Client: How does a binder grip a surface where lysines and acidic side chains sit among greasy ones, so that covering the hydrophobic parts also means accommodating charge? That is the problem at this site on a DsrE/DsrF-like family protein from Succinivibrionaceae.

The target, possibly one domain of the protein: MILIVISSSPVIDNLYEQGIETALNLADAEIDVSVLIEGEFLNCVEANPQCTGAKKLGQCKLYEVSVYSQSKVDLPFVKAIDTANLQQQASKIVVF

The starting nanobody: QVQLVESGGGLVQAGGSLRLSCAASGSTSNIFLMGWYRQAPGKQREVVATSLRIGRTKYADSVKGRFTISRDNDKNTVDLQMNNLKPEDTADYYCRAEVRLTDYSFADYWGQGTQVTVSS

Predicted structure:
Amino acid sequence: MILIVISSSPVIDNLYEQGIETALNLADAEIDVSVLIEGEFLNCVEANPQCTGAKKLGQCKLYEVSVYSQSKVDLPFVKAIDTANLQQQASKIVVF
Amino acid sequence: QVQLVESGGGLVQAGGSLRLSCAASGSTSNIFLMGWYRQAPGKQREVVATSLRIGRTKYADSVKGRFTISRDNDKNTVDLQMNNLKPEDTADYYCRAEVRLTDYSFADYWGQGTQVTVSS
Repeated sequence: MILIVISSSPVIDNLYEQGIETALNLADAEIDVSVLIEGEFLNCVEANPQCTGAKKLGQCKLYEVSVYSQSKVDLPFVKAIDTANLQQQASKIVVF
Repeated sequence: QVQLVESGGGLVQAGGSLRLSCAASGSTSNIFLMGWYRQAPGKQREVVATSLRIGRTKYADSVKGRFTISRDNDKNTVDLQMNNLKPEDTADYYCRAEVRLTDYSFADYWGQGTQVTVSS
């Protein structure tokens, strides 16, 4: 499984978009991929679940790409989990 | 709103075949996933096969090579062809459709279920 980590602030740059698009392209190529949100990206989603970053993140649902976080957010498709276990299962981790 | 009507369940001998069908009606244009799930007594509901609008299909490992999911976009139907059935395939089979409501929200619709019994 490839793990795409989205950690950059969605209000400062567009790295989060590149990370999400990478995950969608991998899924479209039938590669096992999951997304983990953390850092400034998670902070922004926690503060406003309707932010532009959360809008882009919703596209993962359309591709059956699982989205994880370390804490509960007000987006039903985001699963709160123990992220250390997820990172141990990854064959490759790419951070955005 | 989406309504799902299932058909095709029944009793079949091991090694036999069965074809399940699910017809979707209502506001079907925003359906991005249709699929089949099953639940055996005392077990959690599990995915059997899914078909995404983008064309991708997925199967549970236990049914790969035996089951085939197909969609007919003109009829808004999704079928599950089940071949080489085994007693462990015995379950209630449910059709699911998932729709995008907004950029941030999604909804699931489920059929009533159809019973499949595979005798040994």

Consultant: Every structure and binding change here is a computational prediction, not an observation. Numbering runs sequentially along each chain, without an antibody scheme. Residues are the binder's unless assigned to the target.

Client: Suppose the first trial introduces p.Thr50Lys+p.Arg100Gln. What happens to binding?

Consultant: It likely improves. In CDR2, Lys50 replaces threonine's hydrogen bond to target Glu64 with a salt bridge and packing. In CDR3, Gln100 keeps arginine's contact with target Leu62. Arg96 no longer crowds target Lys61, though Glu98 now lies near target Glu64. Better charge matching may explain the gain, and both mutations carry forward.

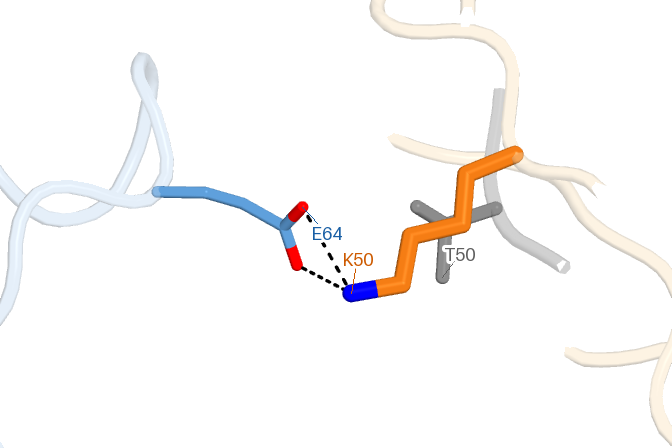
The p.Thr50Lys mutation beside target Glu64, with the old side chain gray, the new one orange and the target blue. Each close-up shows one of several predicted models, with close polar atoms joined by dashes; a bond that most other predictions lack is treated as absent in the text.

Client: What is the net effect of adding p.Ile54Gln+p.Tyr104Leu?

Consultant: A predicted gain. Leu104 gives up tyrosine's hydrogen bond to the target Gln50 backbone, but keeps the packing against target Gln50, Ala54, Lys55 and Leu75 and adds Phe77. Gln54 only grazes target Tyr63, where isoleucine packed, and Asp103 loses its salt bridge to target Lys55. Hydrophobic fit may outweigh these losses. Both mutations stay.

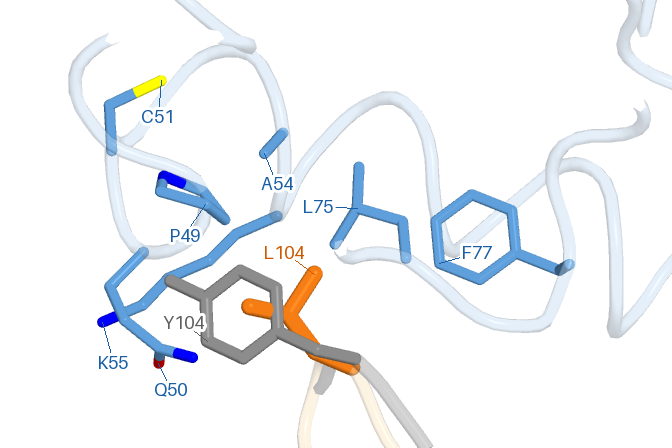
The p.Tyr104Leu mutation among target Gln50, Ala54, Lys55, Leu75 and Phe77.

Client: Tell me if p.Gln54Asn+p.Glu98Ser+p.Phe106Tyr compromises binding.

Consultant: Yes, severely, in the prediction. Ser98 forfeits glutamate's salt bridge with target Lys61, a plausible cause. Tyr106 retains the ring's packing and adds a hydrogen bond to the target Gly58 backbone, while Asn54 remains peripheral.

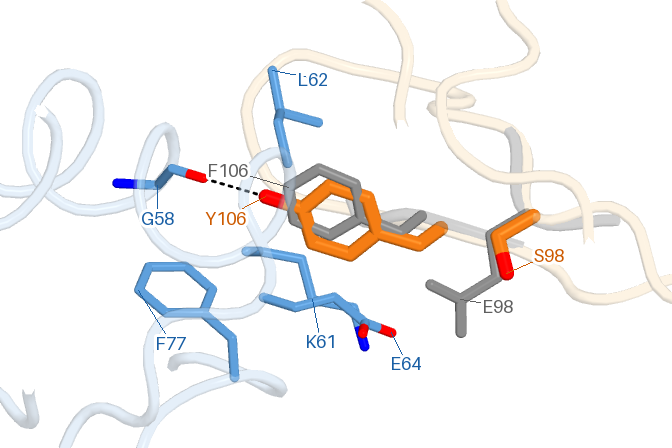
The p.Phe106Tyr+p.Glu98Ser mutations near target Gly58, Lys61, Leu62, Glu64 and Phe77.

Client: Suppose we introduce p.Phe32Leu+p.Arg56Gly+p.Asp103Glu into the best design so far?

Consultant: Binding probably weakens greatly, and no reliable pose emerges. Arg56 pairs with target Asp28 and hydrogen-bonds to the backbone of target Ala27 and Tyr63, which a glycine cannot reproduce. Altering Phe32, on target Lys61 and Leu62, or Asp103, on target Lys55, may also contribute.

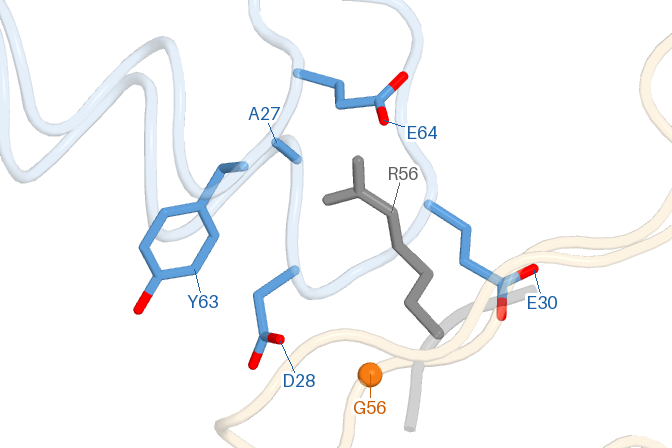
The p.Arg56Gly mutation near target Ala27, Asp28, Glu30 and Tyr63.

Client: What is the net effect of p.Phe32Met+p.Gln54Arg+p.Phe106Tyr?

Consultant: A large predicted loss, with the binder's placement uncertain. Both phenylalanines cover target Lys61 and Leu62, and changing them together may disrupt that patch. The added charge at the lightly engaged position 54 cannot be judged separately.

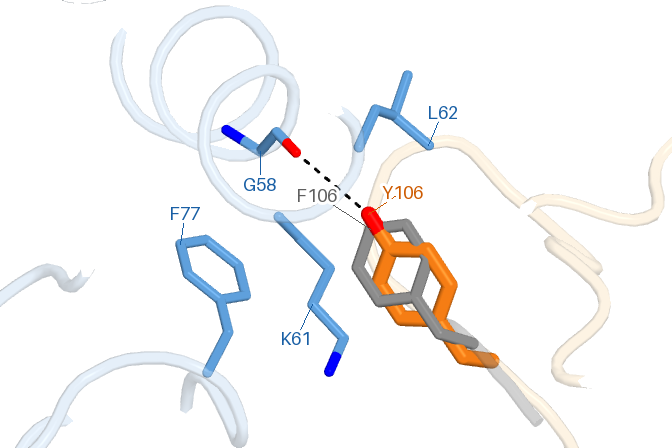
The p.Phe106Tyr mutation near target Gly58, Lys61, Leu62 and Phe77.

Client: Does p.Phe32Tyr+p.Leu33Phe, in CDR1, compromise binding?

Consultant: Yes, it is predicted to weaken. Tyr32 preserves the contacts with target Lys61 and Leu62, but Phe33 hardly reaches target Glu64, where leucine packed. Leu52 and Arg56 also lose contacts with target Tyr63, suggesting that the added bulk disturbs CDR2.

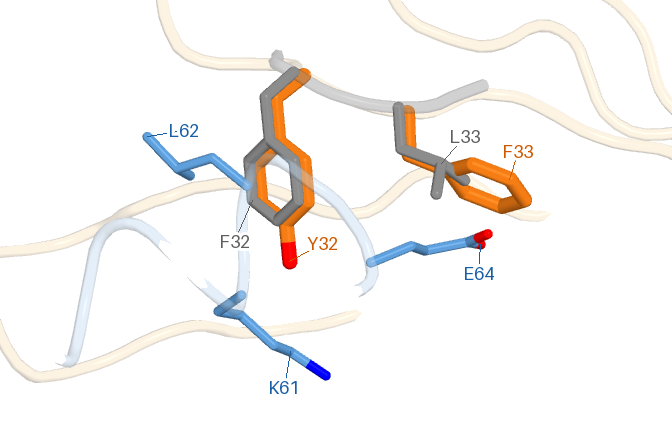
The p.Phe32Tyr+p.Leu33Phe mutations near target Lys61, Leu62 and Glu64.

Client: Suppose we try p.Asp103Gly+p.Leu104Tyr?

Consultant: Binding is expected to fall sharply, with no dependable pose. Tyr104 fitted in the starting design, so suspicion leans toward Gly103, which removes a side chain resting on target Lys55 and may loosen the loop.

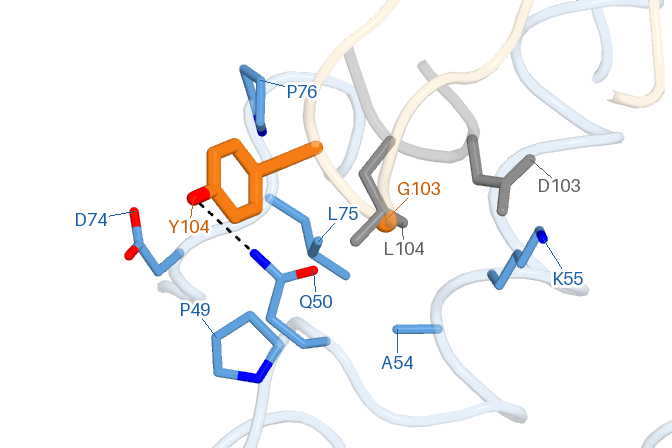
The p.Leu104Tyr+p.Asp103Gly mutations near target Gln50, Ala54, Lys55 and Leu75.

Client: What is the net effect of p.Phe32Tyr+p.Leu104Phe+p.Phe106Leu?

Consultant: A heavy predicted loss, leaving the complex unresolved. Tyr32 kept its contacts earlier, which points toward CDR3. Exchanging the ring and branched chain between 104 and 106 preserves hydrophobicity, but perhaps not the shape that fits around target Phe77.

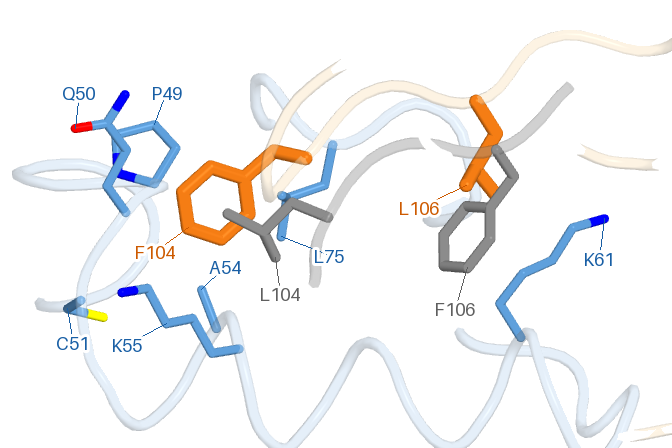
The p.Leu104Phe+p.Phe106Leu mutations near target Ala54, Lys55, Lys61 and Leu75.

Client: Tell me if p.Asp103Leu+p.Phe106Ser compromises binding.

Consultant: Yes, badly, according to the model, which finds no convincing pose. Serine is too small and polar to replace a ring against target Lys61, Leu62 and Phe77, and Leu103 removes the negative charge near target Lys55. Either could matter.

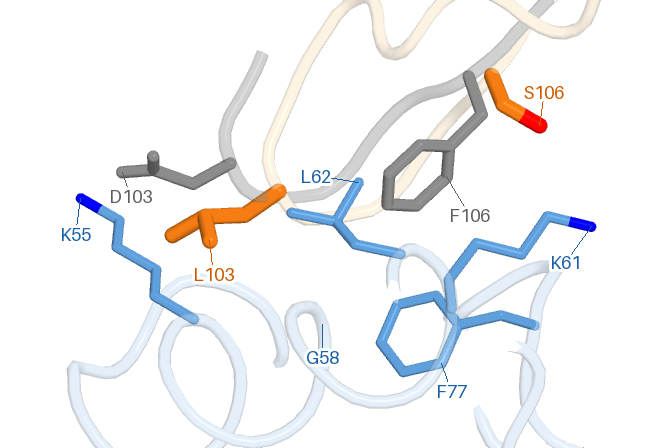
The p.Asp103Leu+p.Phe106Ser mutations, overlaid on the earlier design's pose, near target Lys55, Lys61, Leu62 and Phe77.

Client: Suppose we introduce p.Glu98Tyr+p.Asp103Gln?

Consultant: Binding probably weakens greatly, and the pose is uncertain. Glu98 pairs with target Lys61 and Asp103 rests on target Lys55, so neutralizing both plausibly costs attraction to this lysine-bearing helix.

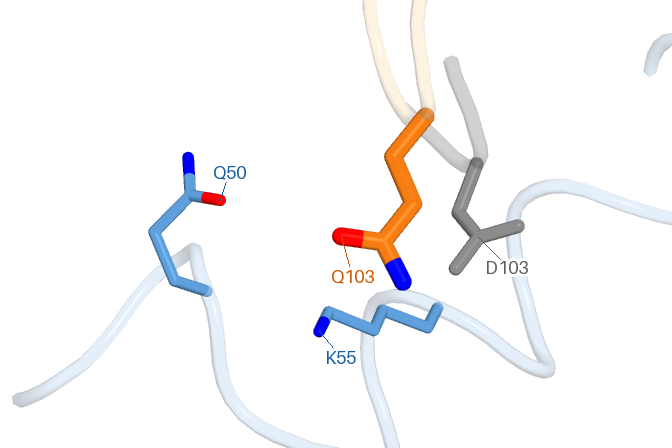
The p.Asp103Gln mutation, overlaid on the earlier design's pose, near target Gln50 and Lys55.

Client: What is the net effect of p.Leu104Met+p.Phe106Val?

Consultant: A large predicted loss, without a trustworthy pose. Both replacements are hydrophobic, but valine probably cannot span target Lys61, Leu62 and Phe77 as the ring does. Flexible methionine may also fit less snugly beside target Leu75.

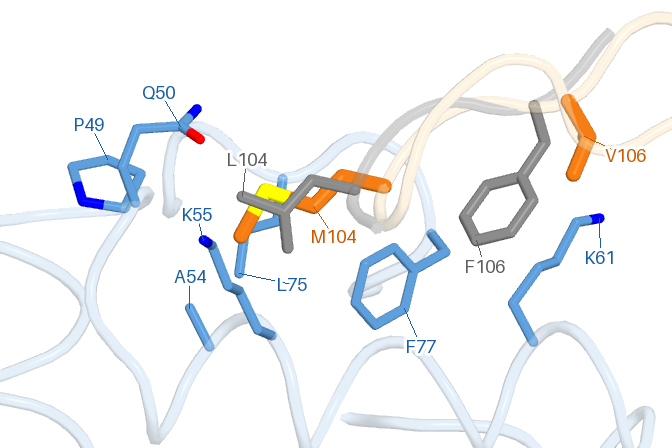
The p.Leu104Met+p.Phe106Val mutations near target Ala54, Lys55, Lys61, Leu75 and Phe77.

Client: Does p.Thr57Ile+p.Leu104Val+p.Ser105Arg compromise binding?

Consultant: No, it is predicted to strengthen it. Where serine had no stable contact, Arg105 forms a salt bridge and a backbone hydrogen bond with target Asp74 and packs against target Pro76. Val104 keeps target Ala54, Lys55 and Leu75 but releases Gln50 and Phe77. Position 57 has no lasting contact either way. Arginine is the likeliest contributor, though untested alone. All three carry forward.

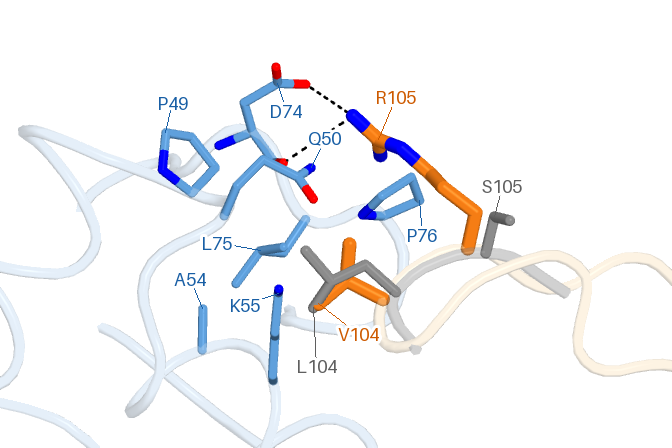
The p.Leu104Val+p.Ser105Arg mutations near target Ala54, Lys55, Asp74, Leu75 and Pro76.

Client: Suppose this design receives p.Leu52Lys+p.Val104Phe?

Consultant: Binding probably weakens. Lys52 trades leucine's packing on target Tyr63 and Glu64 for a salt bridge to the latter, which Lys50 already serves, and neighboring CDR2 contacts rearrange. Phe104 adds contact with target Gln50. The lost packing may outweigh the new contacts.

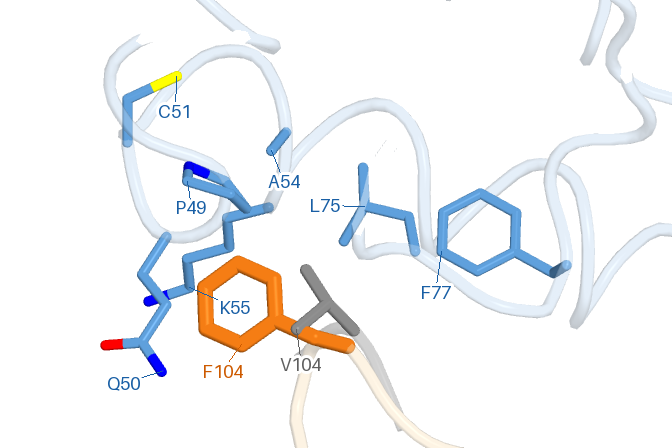
The p.Val104Phe mutation among target Gln50, Ala54, Lys55 and Leu75.

Client: What is the net effect of p.Arg56Trp+p.Phe106Asp?

Consultant: A steep predicted loss, with no credible pose. Tryptophan cannot replace arginine's salt bridge to target Asp28, and aspartate puts charge where a ring lay against target Leu62 and Phe77. Either could be responsible.

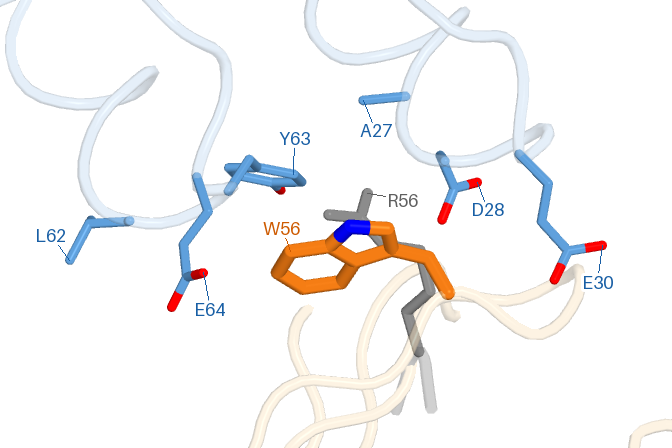
The p.Arg56Trp mutation near target Ala27, Asp28, Glu30 and Tyr63.

Client: Tell me if p.Leu33Ser+p.Leu52Phe compromises binding.

Consultant: Yes, the prediction is weaker. Ser33 loses leucine's contact with target Glu64, while Phe52 keeps that glutamate but loses target Tyr63. Arg56 also leaves target Glu30. The two leucines seem better shaped for this stretch.

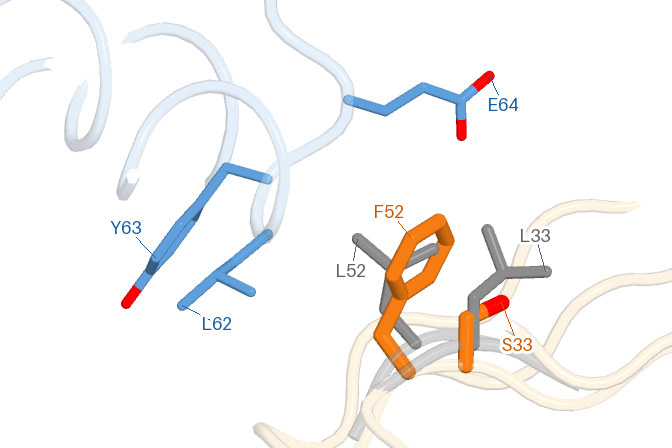
The p.Leu52Phe+p.Leu33Ser mutations near target Leu62, Tyr63 and Glu64.

Client: Suppose we introduce p.Asp103Thr+p.Val104Ile?

Consultant: Binding likely weakens. Thr103 still touches target Lys55 but lacks the complementary charge, and Ile104 exchanges contact with target Ala54 for Gln50. These small changes do not clearly explain the loss.

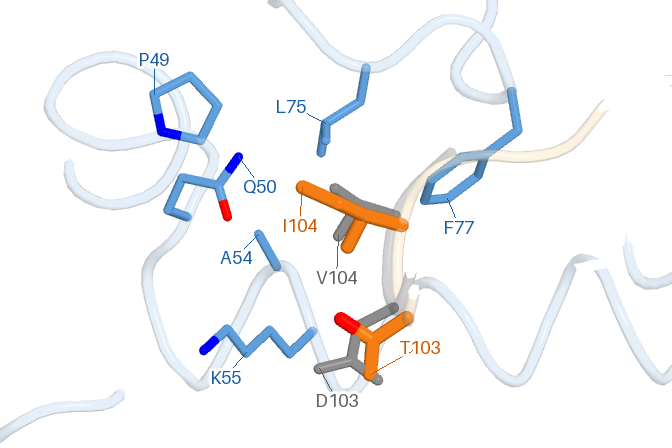
The p.Val104Ile+p.Asp103Thr mutations near target Gln50, Ala54, Lys55 and Leu75.

Client: Which design is best overall?

Consultant: The one from trial 12, with a confidently modelled interface and far better predicted binding than the start. It carries p.Thr50Lys+p.Ile54Gln+p.Thr57Ile+p.Arg100Gln+p.Tyr104Val+p.Ser105Arg.

Its sequence: QVQLVESGGGLVQAGGSLRLSCAASGSTSNIFLMGWYRQAPGKQREVVAKSLRQGRIKYADSVKGRFTISRDNDKNTVDLQMNNLKPEDTADYYCRAEVQLTDVRFADYWGQGTQVTVSS

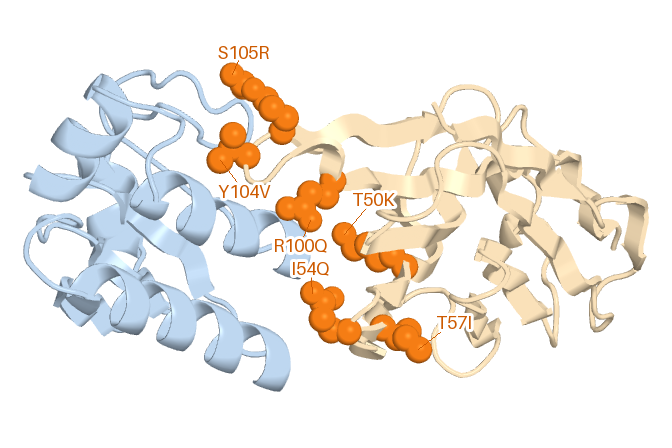
The final complex, with the target pale blue, the binder pale orange and side chains differing from the start as orange spheres.

Client: What does this target want from a binder?

Consultant: The predictions favor matched charges around a closely fitted hydrophobic center. Lys50, Arg56 and Arg105 pair with target Glu64, Asp28 and Asp74 respectively, while Glu98 and Asp103 face target Lys61 and Lys55. Phe32 and Phe106 cover target Lys61 and Leu62, Leu33 and Leu52 fit the target's Tyr63–Glu64 stretch, and a compact aliphatic residue at 104 sits by target Ala54 and Leu75.

They disfavor removing those charges, shrinking Phe106 or making it polar, and replacing the leucines with rings or polar side chains. Every trial combines mutations, so each single-position preference remains an inference.